Designing a minibinder against SmtB

The target is the bacterial transcriptional repressor SmtB.

Target sequence: MKELEKTLKALADPTRLRILNILFQQETCVCDLQSVLGLPQPLLSRHLAYLRNAHLVRDRRDGPRVWYSLALDDEVGRAVREFLQRLFPLVETFQTDSARMRQLTESRATPRGHQKFRRRTSAFGEVTS

Starting binder sequence: MLSEEEKEELREEKEDLKELFWYEYTNYLLKNLDEEEIDKAVENVDEFFQELKGEMSDEIKDYYNRIKEIDELLSQ

Computed backbone of the complex, before any changes:
């Protein structure tokens, strides 16, 4: 019963629902979530920690980045997933956020200036090297 | 003293450190503080970090200190 209360409290926040909607589409890092949601990093990080503590998301570190994905895998989590799948299409904010995330991901994968793109062999640099 | 390239490298390092710092710091806050105090700690990180640093992990302290060091270097 305490775990269900924690889950329901974590869902009762507009910002956390927007985060979950984005993660429904893809695994996402904090910087990309920040860009889509327009939130200060401290506030976003607090919401992510709250979601992690409620077992709604999981994290992994990859170098300097922390990546988040949904952790809705048990029976309660599956019920939550079904609820969110029905909820997210009903509210325009969630659809807008998803489109922004998709656009951001596509922009990162396609270098500006239409240069030939190689797999990331330079951390900050020229795609051509 | 620093080249523009060195400054840009420091800015990039700072952004990486900020992501890691806020990840670890907010996890610590959730485990150790009430919700009202968490809001204050998030809004006033320098003040609360000064009060709490003896209780936090070396990892959190290292991220914080390096971010401050970078800020000092970039202020020249």
């Amino acid at each position: 019963m305490k775990e269900l209360e924690k889950t329901l409290k974590a869902l009762a926040d507009p910002t956390r629902l927007r985060i979950l909607n984005i993660l429904f589409q893809q695994e996402t890092c904090v910087c990309d979530l920040q860009s889509v949601l327009g939130l200060p990093q401290p506030l976003l990080s607090r919401h992510l920690a709250y979601l992690r503590n409620a077992h709604l998301v999981r994290d992994r570190r990859d170098g300097p980045r922390v990546w988040y994905s949904l952790a809705l895998d048990d029976e309660v989590g599956r019920a939550v997933r079904e609820f969110l799948q029905r909820l997210f299409p009903l509210v325009e904010t969630f659809q807008t956020d998803s489109a922004r995330m998709r656009q951001l991901t596509e922009s990162r994968a396609t270098p500006r200036g239409h240069q030939k793109f190689r797999r990331r062999t330079s951390a900050f640099g020229e795609v051509t090297s | 003293m620093l080249s523009e390239e060195e400054k840009e490298e420091l800015r990039e390092e700072k952004e990486d450190l900020k992501e890691l710092f806020w990840y670890e710091y907010t996890n610590y806050l959730l485990k150790n503080l009430d919700e009202e105090e968490i809001d204050k700690a998030v809004e006033n990180v320098d003040e609360f970090f000064q009060e709490l640093k003896g209780e936090m992990s070396d990892e959190i302290k290292d991220y914080y200190n390096r971010i401050k060091e970078i800020d000092e270097l970039l202020s020249q």

Every verdict on binding, like every structure behind it, comes from prediction rather than measurement.

What happens when N27K puts a lysine in helix 1 of the binder? The variant ranks about level with the starting design. N27 donates or accepts a hydrogen bond at target R52, whereas the lysine only grazes that arginine and the binder shifts position. This suggests that the bond is dispensable, or that the shift makes up for its loss. The parent sequence, meaning the best design so far and the one on which each variant is built, stays as it is.

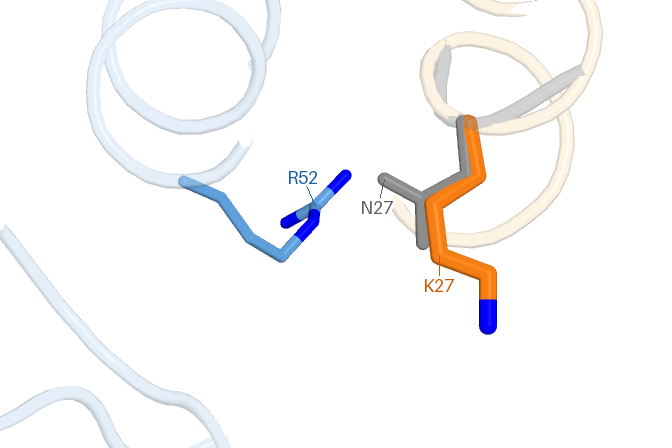
N27K beside target R52, with the old binder laid onto the new pose, the old side chain in gray, the new one in orange and the target in blue. These views use one predicted model apiece and draw its polar contacts as dashes; the text counts only contacts that most of the models share.

How does E19M, also in helix 1, fare? It ranks lower. The glutamate rests against target V30, forms a salt bridge with target R65 and hydrogen-bonds to the backbone of target V66. Methionine trades all of this for contact with target C31. A nonpolar side chain probably cannot replace a carboxylate that serves both a positive charge and a backbone group, and E19 stays.

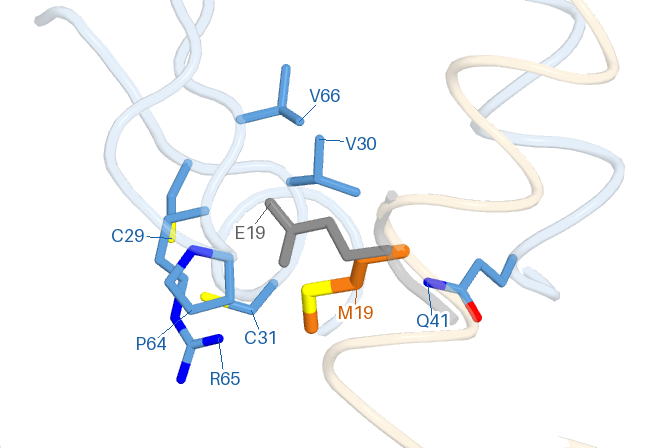
E19M among target residues including V30, C31, R65 and V66.

What does T26V do in the same helix? This variant also ranks lower and is set aside. Valine lies against target S45 and R46 just as threonine does, although the pose moves. The two side chains have similar shapes, so threonine's hydroxyl may suit these polar neighbors better than a methyl group, but the contacts alone do not settle the matter.

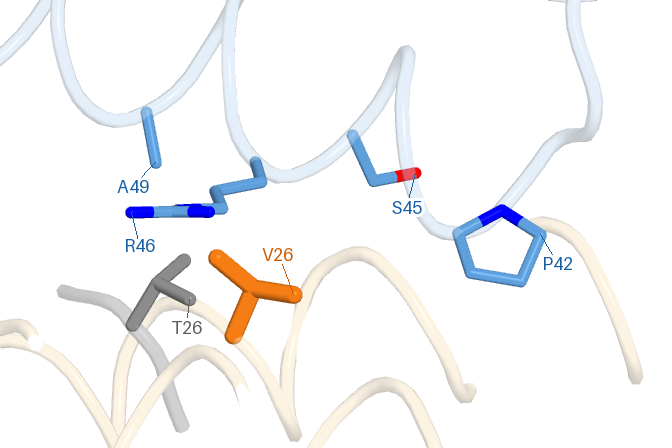
T26V with target P42, S45, R46 and A49.

Does E12L, earlier in helix 1, change the ranking? It makes no real difference. Neither glutamate nor leucine keeps up a contact with the target here. Binder D16 gains a salt bridge to target R65 in this variant, but with no evident benefit, and the substitution is not adopted.

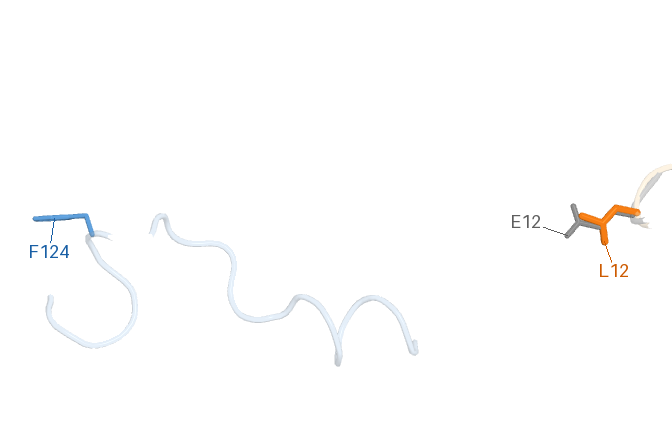
E12L shown with target F124.

What follows from W22V in helix 1? The design ranks far lower. The tryptophan lies against target Q41 and P42, and with valine in its place the binder cannot be placed on the target with confidence, so there are no new contacts to interpret. Aromatic rings often pack well against proline, and the small, branched valine probably cannot cover the same surface. W22 is retained.

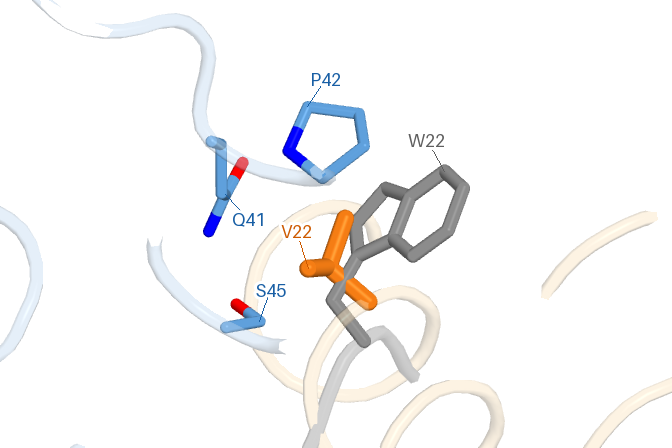
W22V with target Q41, P42 and S45, the variant laid onto the earlier design's pose.

Where does L30Y, further along helix 1, leave the design? It ranks higher. Leucine touches target A49 and Y50, and tyrosine keeps those partners while also reaching target R46 and N53. A larger ring with a polar tip plausibly suits this patch, where nonpolar surface lies next to polar side chains. The L30Y variant becomes the parent sequence.

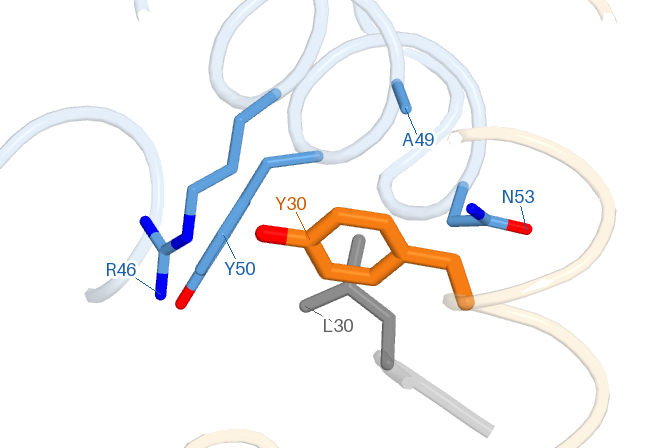
L30Y with target R46, A49, Y50 and N53.

What is the effect of E35K, a charge reversal in binder helix 2? The variant ranks lower than the new parent sequence and is dropped. The glutamate brushes target R46 and Y50, while the lysine keeps only a faint contact with R46. A positive charge near that arginine may be unfavorable at this position, though such light contacts are thin evidence.

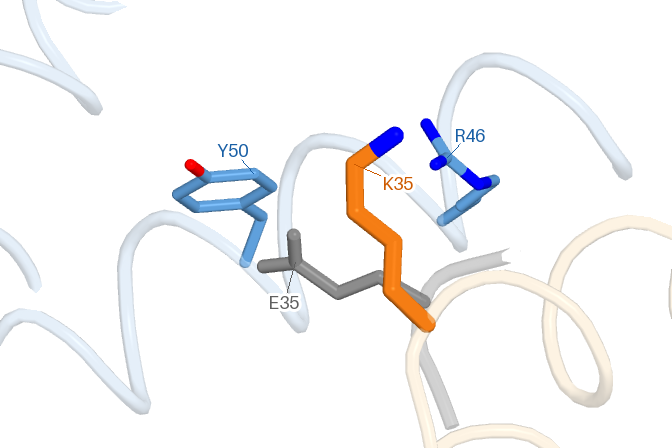
E35K with target R46 and Y50.

How does the design respond to E19G in helix 1? Its rank falls. Glycine gives up the glutamate's packing against target V30 and R65, the salt bridge to R65 and the hydrogen bond to the target's V66 backbone. It merely skims target Q41 in a shifted pose. Glycine can also loosen a helix, but since methionine ranks lower here too, the simplest shared explanation is the missing carboxylate. E19 again stays.

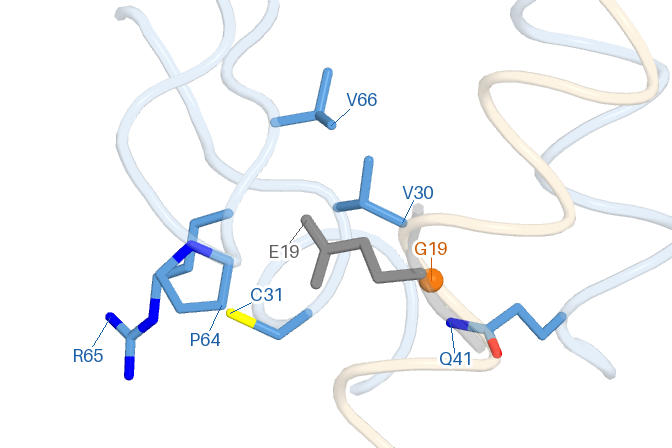
E19G among target residues including V30, Q41, R65 and V66.

What comes of D39K, another charge reversal in helix 2? This one ranks higher. The aspartate forms a salt bridge with target R46, whereas the lysine packs against that arginine and brings a positive charge close to it. Charge alone would suggest the opposite result. Packing by the longer side chain may outweigh the repulsion, but the contacts do not fully explain the gain. D39K joins L30Y in the parent sequence.

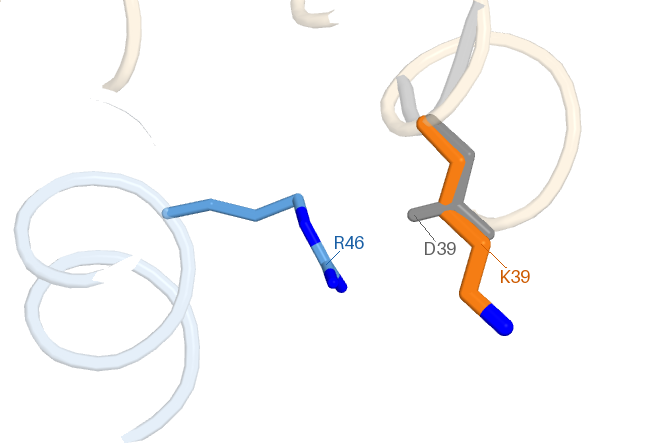
D39K beside target R46, with the old binder laid onto the new pose.

Does E8Q, near the start of helix 1, matter? The ranking is essentially unchanged, so E8 is kept. Neither side chain has a lasting contact with the target. The pose shifts and the charge of binder K39 no longer sits close to target R46, which hints that this closeness has little net effect.

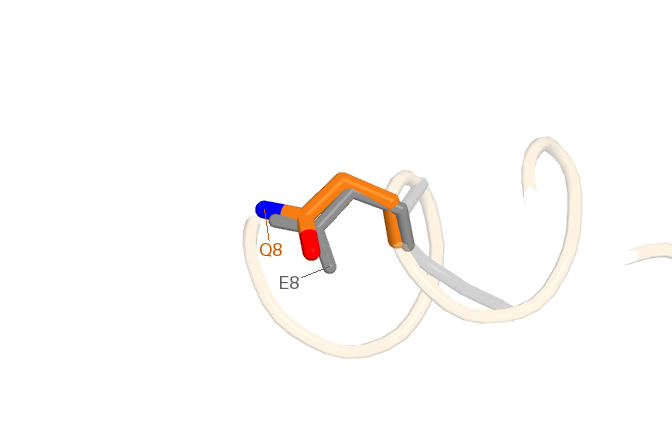
E8Q, with no target residue near enough to be drawn.

How does T26D in helix 1 compare with the parent sequence? It ranks far lower. Threonine sits against target S45 and R46, while the aspartate variant yields no reliable pose. An acid might seem a natural partner for the arginine, but burying a charge is costly unless the geometry is favorable, and aspartate is a poor helix former. Taken with T26V, the result suggests that this site prefers a small side chain that is polar but uncharged, and T26 remains.

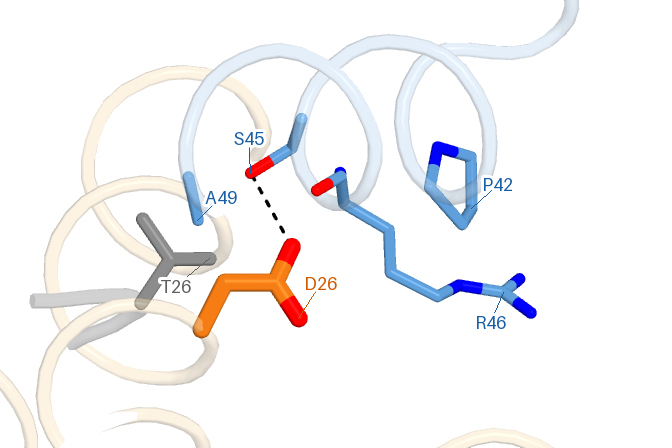
T26D with target P42, S45, R46 and A49.

What happens with I38L, a swap of isomers in helix 2? The variant ranks lower and is not carried forward. Both side chains press against target R46. Elsewhere, binder D16 loses the salt bridge it makes with target R65 in the current parent sequence, and binder N27 stops packing against target R52. The different branching may alter how the binder sits, with effects beyond the substituted position.

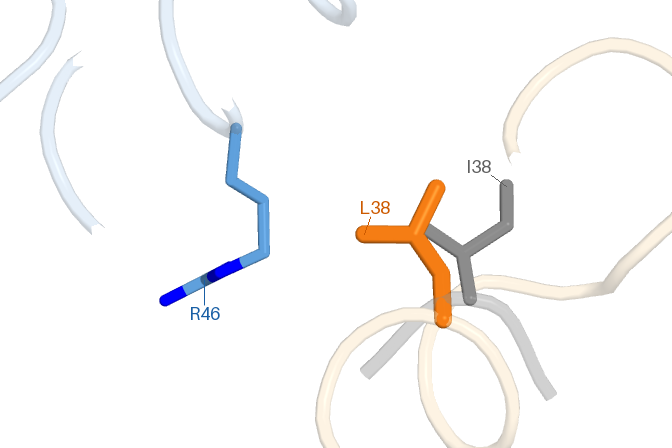
I38L beside target R46.

What does F21H in helix 1 bring? A lower rank, so the phenylalanine stays. Neither residue is in steady contact with the target, yet the pose changes. Direct contacts do not account for this result. One possibility is that phenylalanine supports the binder's own fold, next to W22, better than the more polar histidine does.

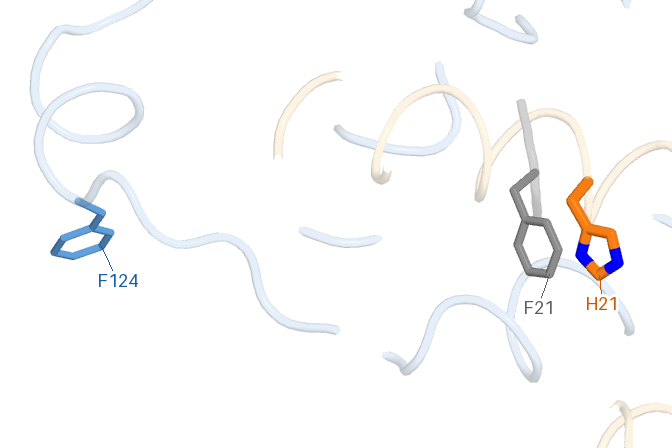
F21H shown with target F124.

Where does E15Y, also in helix 1, place? It comes out about even with the parent sequence. The glutamate has only a glancing contact with target R120, and the tyrosine instead lies against target R65. Aromatic rings can pair well with arginine, but this new contact brings no net gain in predicted binding, and the substitution is left out.

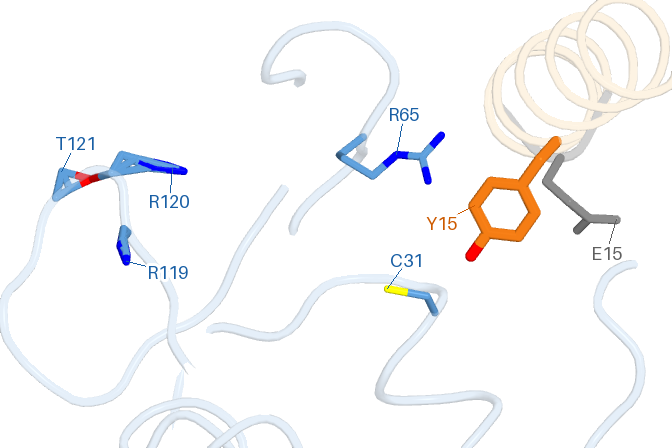
E15Y among target residues including C31, R65 and R120.

Does E43D, which shortens an acidic side chain in helix 2, move the design? The rank holds steady. Neither residue engages the target consistently, and the charge is preserved, so there is probably little for the interface to register. The parent sequence keeps E43.

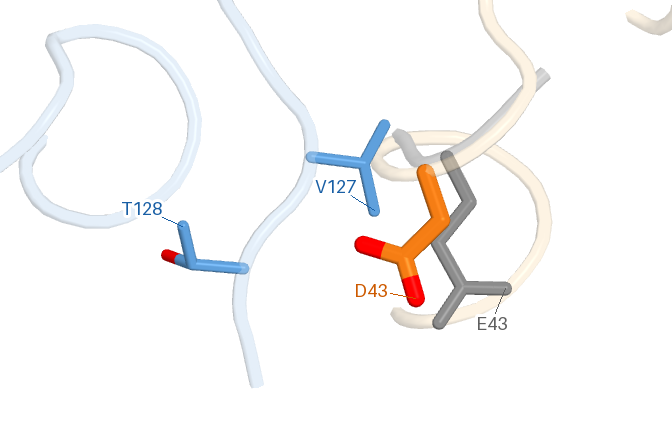
E43D shown with target V127 and T128.

How does E35I in helix 2 turn out? It ranks lower and is discarded. In the current parent sequence the glutamate rests against target Y50, and isoleucine does the same, while binder N27 loses its packing against target R52. Since lysine also ranks lower here, the glutamate's negative charge may be useful near target R46, although no salt bridge is seen.

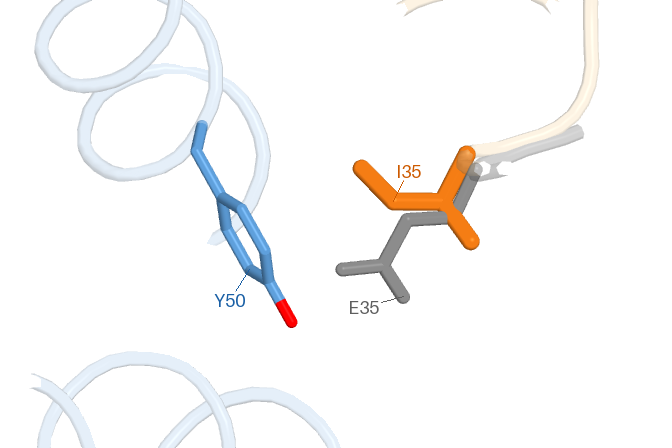
E35I beside target Y50.

The best design overall is L30Y/D39K. It ranks far higher than the starting design, and its interface is predicted with confidence.

Final binder sequence: MLSEEEKEELREEKEDLKELFWYEYTNYLYKNLDEEEIKKAVENVDEFFQELKGEMSDEIKDYYNRIKEIDELLSQ

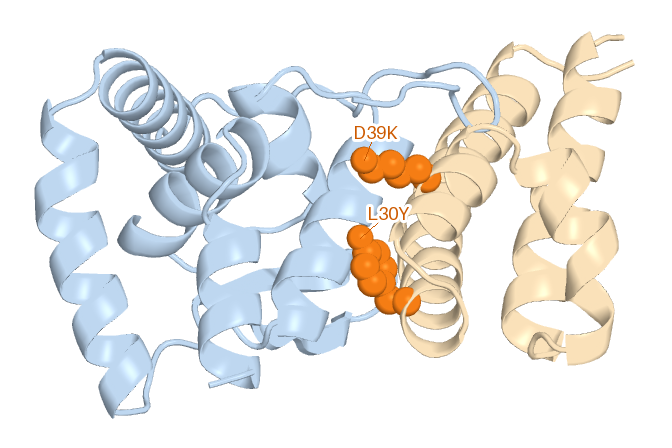
The whole final complex, with the target in pale blue, the binder in pale orange and the L30Y/D39K side chains as orange spheres.

The predictions favor a binder whose helix 1 carries most of the interface. They call for a glutamate at position 19 to meet target R65 and the V66 backbone, a large ring such as tryptophan at 22 against target Q41 and P42, and a small, neutral, polar threonine at 26 against target S45 and R46. At position 30 they prefer tyrosine to leucine for the patch formed by target A49, Y50 and N53. In helix 2 they favor isoleucine at 38 and lysine at 39 against target R46, with glutamate at 35 beside target Y50.

Other contacts appear in the final model but are untested by substitution. Binder L20, Y23, E24, E59 and Y63 gather around target R61, offering packing, salt bridges and hydrogen bonding, and Y23 also hydrogen-bonds to target D59. Binder D16 meets target P64 and R65, and binder V42 lies against target P42 and R46. The substitutions tried at binder positions 8, 12, 15, 27 and 43 make little difference.

The changes to avoid, as far as predicted binding goes, are above all shrinking W22 to valine and putting aspartate at 26. Removing the acid at 19 or 35 is also disfavored, as are the seemingly mild T26V, I38L and F21H. Although this face of SmtB is rich in arginine, the predictions reward negative charge only at particular positions, so each side chain is best chosen for its fit as well as its charge.